# Mutations in a minibinder against an HMA domain-containing protein

The target is an HMA domain-containing protein from Magnoliopsida.

Target sequence: MADMQIVLSGRKIEAQYVEMKVPLYSYGCEKKIKKALLHLKGIHSVQVDYHQQKVTVWGICNREDVLAAVRKKRRAARF

Starting minibinder sequence: MSARVRRLYRRLLREMAKGSRRARRRARRLLDRIHDALQDEELSPATLRFIRSANNRIEALLDNPGLGDGDFRRKAGEVAADIRAYFAAQ

Folding the sequences together gives this model.
Amino acid sequence: MADMQIVLSGRKIEAQYVEMKVPLYSYGCEKKIKKALLHLKGIHSVQVDYHQQKVTVWGICNREDVLAAVRKKRRAARF
Amino acid sequence: MSARVRRLYRRLLREMAKGSRRARRRARRLLDRIHDALQDEELSPATLRFIRSANNRIEALLDNPGLGDGDFRRKAGEVAADIRAYFAAQ
């Protein structure tokens, strides 16, 4: 049942990995991004790869909500 | 790299040259503004590498509460020289 999808008000919520390209201009950026994402409901883990400027999230979530949360800190973030 | 980002670095380096706790707080706010402004830049891989290294050096100084003003100013001067040399070579 890893692919179970919960649709709520037209929003797709499912267990998934969400990978994003995120501008990271210093090591201190990592801490801010992790903190913002761990406040989201359903997020299990957050990995930040400073050198590749990549953020990976695992959890029961909507992809767009996760990206929107990152964009509050880094508006140029994208899938 | 835009004139805006260059101006923000110049202001940040001026604050770091003062070395006081108040100036360090202002420098932190300027570094945040630089991180925001950099998102609008098209940076070559080489420029991005330099910028990230420079920002890490600045961050390390600002995050060290044990540095007295004199020691802070001396170390900040080394970073400032490197940044100014890089911008002049562009």

All structures and effects described here are model predictions, and none has been checked by experiment.

## R52M

Problem: The starting design is the first template. What happens when R52, in the binder's helix 3, becomes methionine?

Solution: Predicted affinity is higher, and R52M becomes the template. R52 packs against target Y25, Y50 and Q53, and hydrogen-bonds to Y50 and to the backbones of L24 and Y50. M52 gives up those bonds and lies against target Y25, S26, Y27 and Y50.

Binder N56 loses its hydrogen bond to Y50, while binder Q39, L48 and I51 gain packing on target P23, Q53 and Y25, respectively. This tyrosine-rich patch seems to reward nonpolar contact more than arginine's hydrogen bonds.

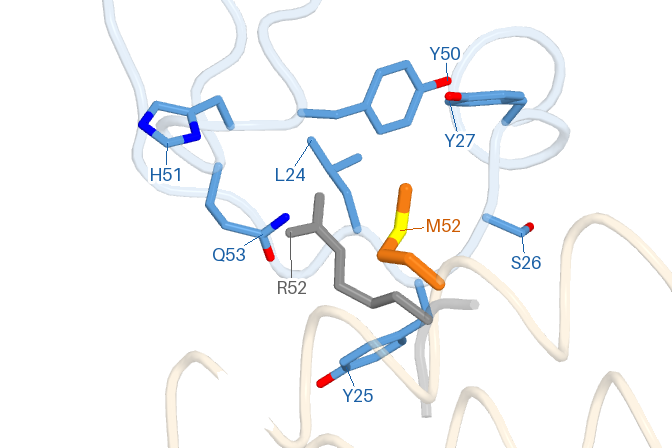
R52M with target L24, Y25, S26, Y27, Y50, H51 and Q53, showing the old side chain in gray, the new one in orange and target residues in blue. Dashes in these pictures mark polar contacts in a single prediction; only those that persist from model to model count as bonds in the text.

## E59K

Problem: How does the complex respond to a charge reversal at binder position 59, further along helix 3?

Solution: E59K is predicted to destabilize it severely. In the template, E59 hydrogen-bonds to target S26 and the backbone of G28. The mutant cannot be placed on the target with confidence, so its contacts are unknown. Lysine cannot accept hydrogen bonds as a carboxylate does, which may contribute.

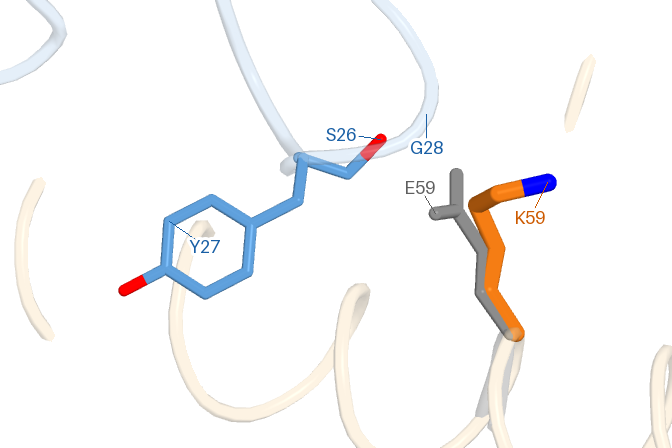
E59K overlaid on the template's pose, with target S26, Y27 and G28.

## L38I

Problem: Can isoleucine stand in for its isomer leucine at position 38 in the binder's helix 2?

Solution: Predicted affinity is much lower with L38I. Both residues pack against target Y25, but I38 lacks the hydrogen bond that the L38 backbone makes to it. Binder D36 and Q39 also lose their backbone bonds to target R75 and Y25, respectively, and Q39 no longer bonds to the backbone of A76. Binder H35 gains contact with target C29. Branching next to the backbone may shift the helix enough to disturb this network.

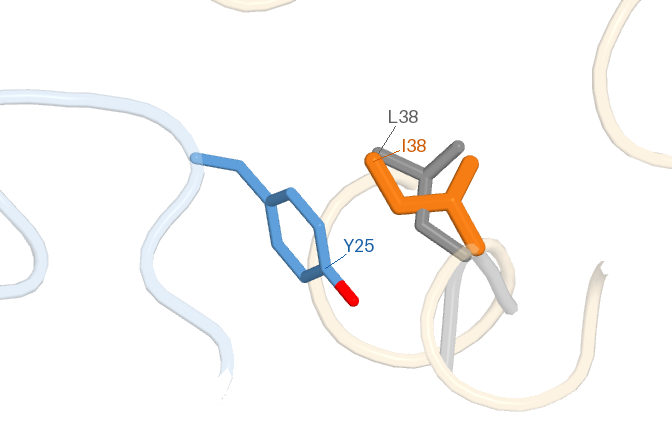
L38I beside target Y25.

## L43K

Problem: What does lysine do in place of L43, in the loop after the binder's helix 2?

Solution: L43K leaves predicted affinity about the same and is not kept. L43 rests against target Y25. K43 does too, presumably through its hydrocarbon stem, and adds a hydrogen bond to that tyrosine without evident benefit.

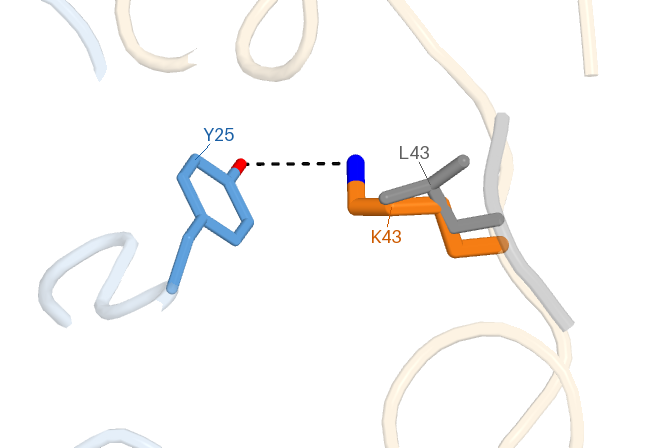
L43K next to target Y25.

## M52F

Problem: What follows when an aromatic ring replaces the template's methionine at position 52?

Solution: M52F has little effect on predicted stability, so methionine stays. F52 keeps the contacts with target Y25, S26, Y27 and Y50 and also reaches L24, but binder I51 loses its packing against Y25. The gain and loss may offset each other.

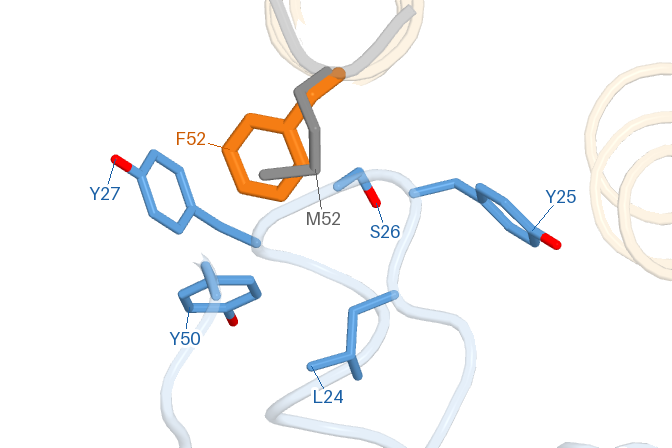
M52F among target L24, Y25, S26, Y27 and Y50.

## D36N

Problem: What is the effect of neutralizing D36 in the binder's helix 2?

Solution: Predicted affinity hardly moves with D36N, and the template is unchanged. D36 holds target R75 through a salt bridge and a hydrogen bond from its own backbone. N36 retains only the backbone bond. The salt bridge appears dispensable, perhaps because binder D40 also pairs with R75.

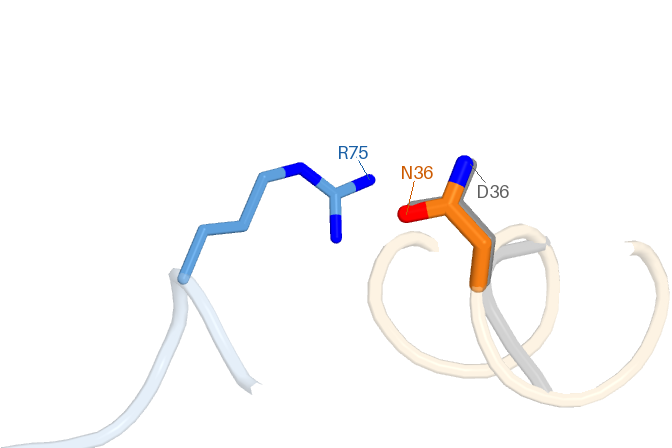
D36N alongside target R75.

## E59P

Problem: How does the binder fare with proline at position 59?

Solution: E59P is predicted to destabilize the complex strongly and is set aside. No reliable bound arrangement emerges. Proline has no side-chain group to replace E59's bonds to target S26 and G28, and it tends to distort helices, so either property could be involved.

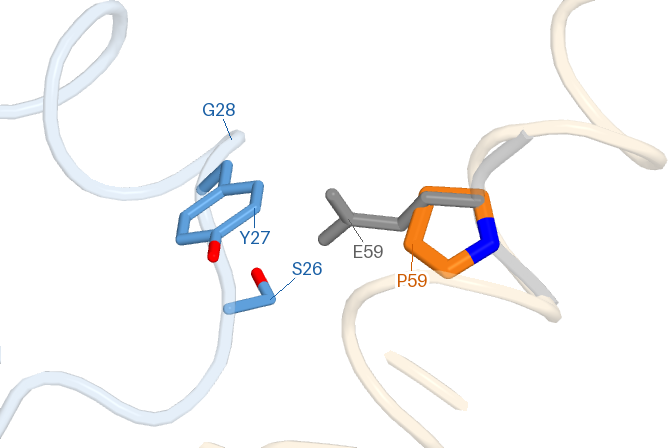
E59P superimposed on the template's pose, with target S26, Y27 and G28.

## E59T

Problem: What about threonine, a small polar residue, at the same position?

Solution: With E59T, predicted affinity is far lower than the template's. T59 makes no lasting contact with the target, probably because it is too short to reach S26 and G28 as glutamate does. Binder H35 switches its hydrogen bond from target R74 to S26, and binder I51 loses contact with Y25.

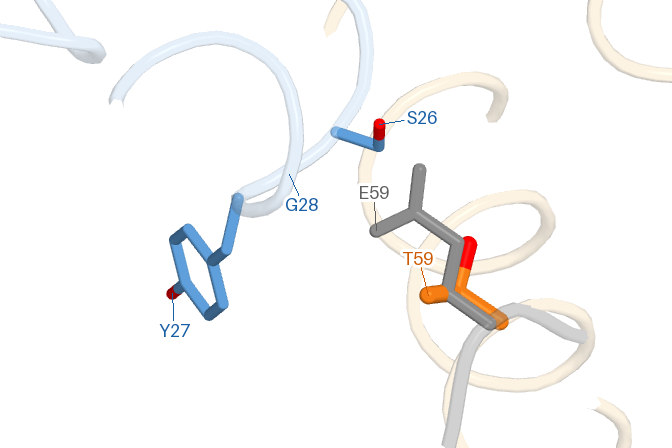
E59T with target S26, Y27 and G28.

## L38G

Problem: What happens when the side chain at binder position 38 is removed?

Solution: L38G is predicted to destabilize the complex greatly, so leucine stays. G38 keeps the backbone hydrogen bond to target Y25 but no longer packs against it. Binder D36 loses its backbone bond and salt bridge to target R75 and pairs with R74 instead. Binder Q39 loses its backbone bond to Y25, while H35 gains contact with target C29.

Isoleucine and glycine both disrupt the backbone bonds of D36 and Q39. This suggests that leucine's shape and helical preference keep this stretch aligned with the target.

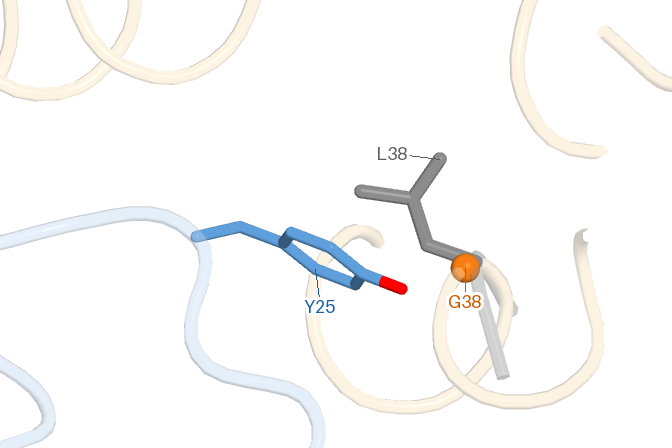
L38G beside target Y25.

## L48M

Problem: Does swapping L48 for the more flexible methionine, early in the binder's helix 3, make a difference?

Solution: Predicted affinity is essentially unchanged, and L48M is not carried forward. L48 packs against target Y25 and Q53, whereas M48 packs only against Y25. The Q53 contact therefore seems to matter little.

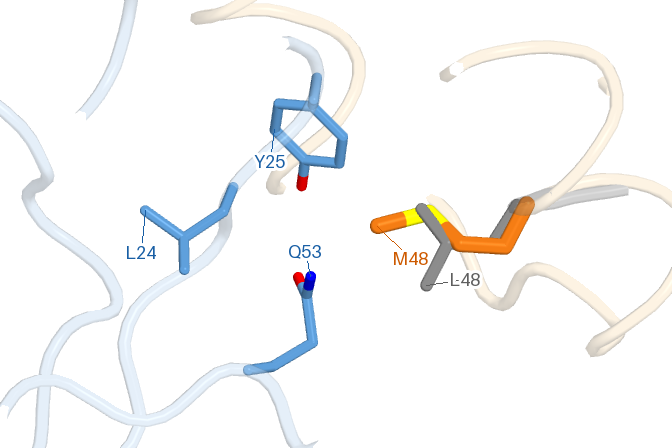
L48M near target L24, Y25 and Q53.

## M52W

Problem: How does tryptophan compare with the template's methionine at position 52?

Solution: M52W is predicted to stabilize the complex, and this mutant becomes the template. W52 covers target L24 as well as Y25, S26, Y27 and Y50, which M52 already touches. Elsewhere, binder H35 gains packing against target C29, and binder D32 loses its salt bridge to target K32.

Phenylalanine reaches the same residues without a predicted gain, so reaching L24 is not enough. Tryptophan's broader ring may fill the patch better, and unlike F52 it leaves binder I51 in contact with Y25.

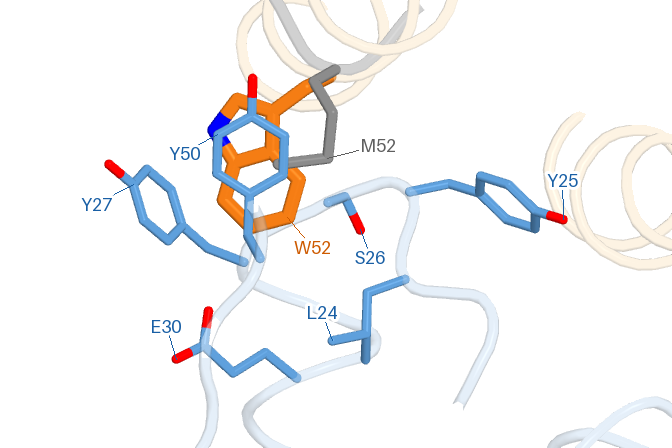
M52W among target L24, Y25, S26, Y27, E30 and Y50.

## D36E

Problem: On the W52 template, what comes of lengthening the acidic side chain at position 36?

Solution: D36E neither stabilizes nor destabilizes the modelled complex appreciably, and aspartate stays. E36 keeps the backbone bond and salt bridge to target R75 and adds packing against it. Aspartate, asparagine and glutamate all preserve the backbone bond, which may matter more than the side chain.

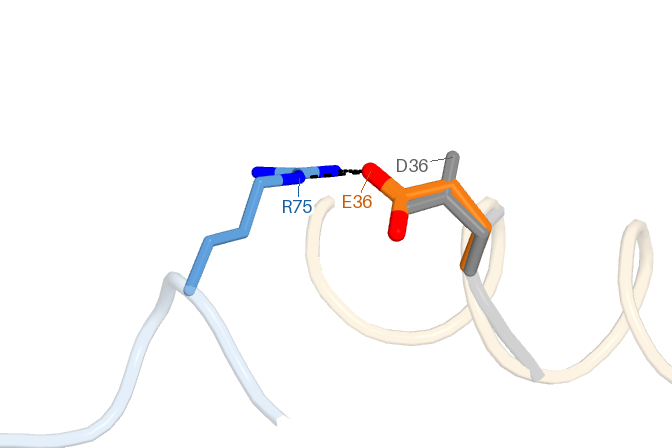
D36E alongside target R75.

## E59D

Problem: What happens if position 59 keeps its negative charge on a shorter side chain?

Solution: Predicted affinity is much lower with E59D, and glutamate stays. Yet D59 still hydrogen-bonds to target S26 and the backbone of G28. Binder D32 regains its salt bridge with target K32, and binder L48 loses contact with target Q53.

These contacts do not explain so large a drop. Aspartate may make the same bonds with poorer geometry, or suit the helix less well. Charge alone is evidently not sufficient.

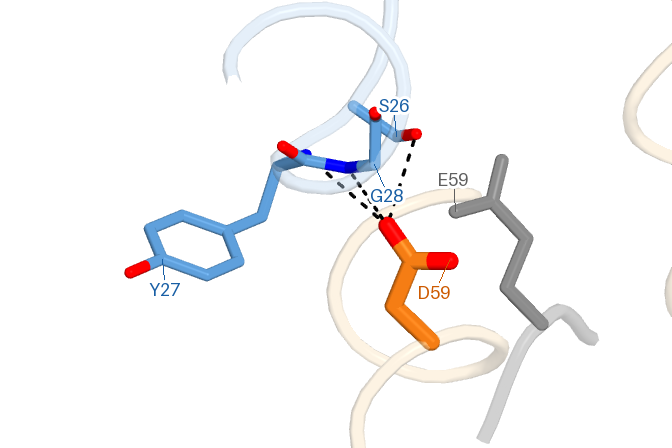
E59D with target S26, Y27 and G28.

## R49E

Problem: What does a charge reversal do at position 49 in the binder's helix 3?

Solution: R49E makes no real difference to predicted affinity and is not adopted. R49 only grazes target Y50, and E49 only grazes Y50 and H51. This position at the rim of the interface seems indifferent to the sign of its charge.

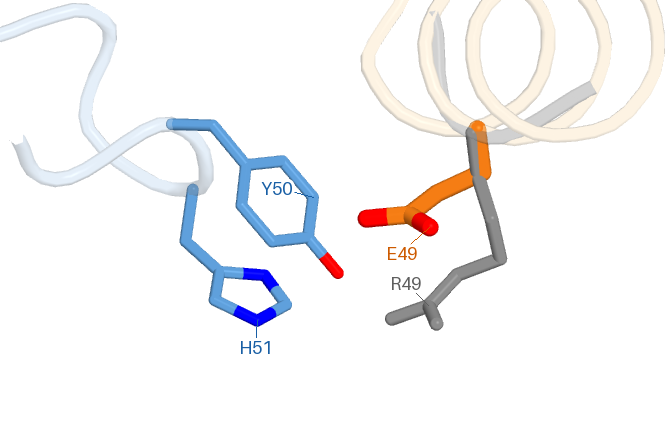
R49E near target Y50 and H51.

## H35Y

Problem: How does tyrosine fare in place of H35 in the binder's helix 2?

Solution: Predicted stability is about level with H35Y, so histidine remains. Both rings pack against target Y25 and C29. H35 hydrogen-bonds to target R74, whereas Y35 bonds to S26, and binder I51 loses its packing on Y25. Either polar ring appears able to serve here.

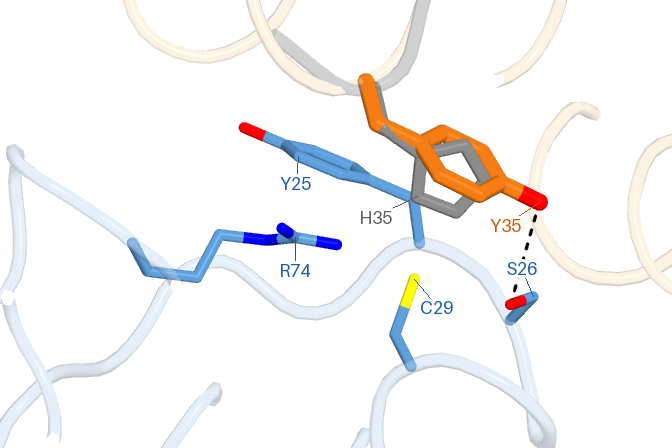
H35Y with target Y25, S26, C29 and R74.

## K75R

Problem: Does it matter whether the binder's own position 75, in helix 4, is lysine or arginine?

Solution: Predicted affinity stays much the same with K75R, and the template keeps lysine. Neither side chain makes persistent contact with the target, so a swap that preserves charge has little to alter at the interface.

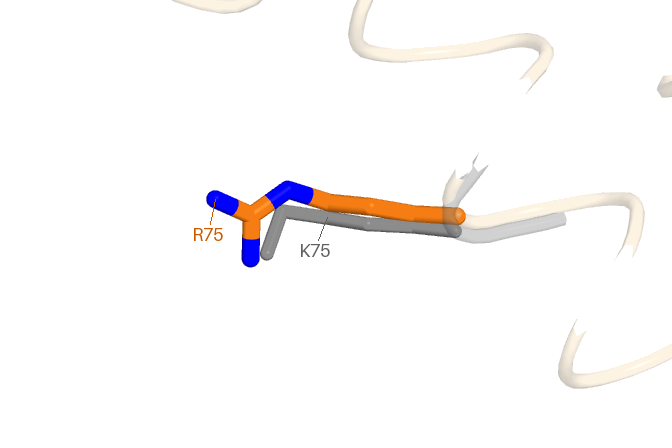
K75R on the binder, with no target residue close enough to draw.

## N55K

Problem: What is the effect of replacing N55 with lysine in the binder's helix 3?

Solution: N55K is predicted to destabilize the complex sharply and is dropped. N55 hydrogen-bonds to the backbone of target Y25, while the mutant's placement is too uncertain to assign contacts. A long, charged side chain probably fits poorly where a compact amide meets the target backbone.

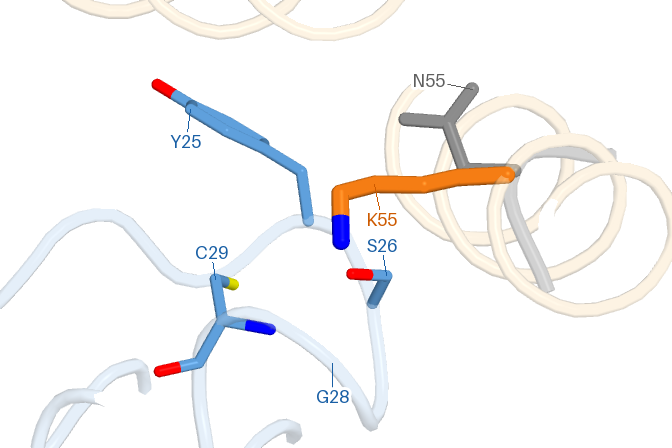
N55K overlaid on the template's pose, with target Y25, S26, G28 and C29.

## The resulting design

The best design differs from the start only by R52W, reached through R52M and then M52W. Its predicted affinity is much higher than that of the starting design, and its interface is modelled with confidence.

Final sequence: MSARVRRLYRRLLREMAKGSRRARRRARRLLDRIHDALQDEELSPATLRFIWSANNRIEALLDNPGLGDGDFRRKAGEVAADIRAYFAAQ

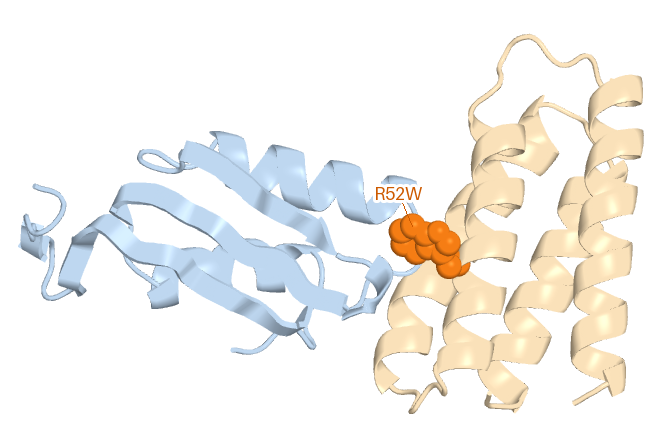
The whole final complex, with the target in pale blue, the binder in pale orange and the side chain that differs from the start as orange spheres.

## What this target wants from a binder

The predictions favor a binder whose helices 2 and 3 surround target Y25, using H35, L38, L48, I51 and W52. Position 52 does best with a large, mostly nonpolar side chain spread across target L24 to Y27 and Y50. Tryptophan leads, methionine and phenylalanine follow, and arginine trails.

They also favor precisely placed hydrogen bonds. Binder N55, N56 and E59 engage the target backbone at Y25, Y27 and G28, respectively, with E59 also bonding to S26. On helix 2, D36, Q39 and D40 hold target R75, and Q39 also bonds to Y25 and A76. The roles of Q39, D40, I51 and N56 rest on modelled contacts alone, since none is mutated.

Binder positions 35, 36, 43, 48, 49 and 75 tolerate the substitutions tried, without predicted gain. The predictions favor keeping leucine at 38, asparagine at 55 and glutamate at 59. Lysine at 55 and every replacement tried at 38 and 59, even the conservative L38I and E59D, greatly lower predicted affinity and are best avoided.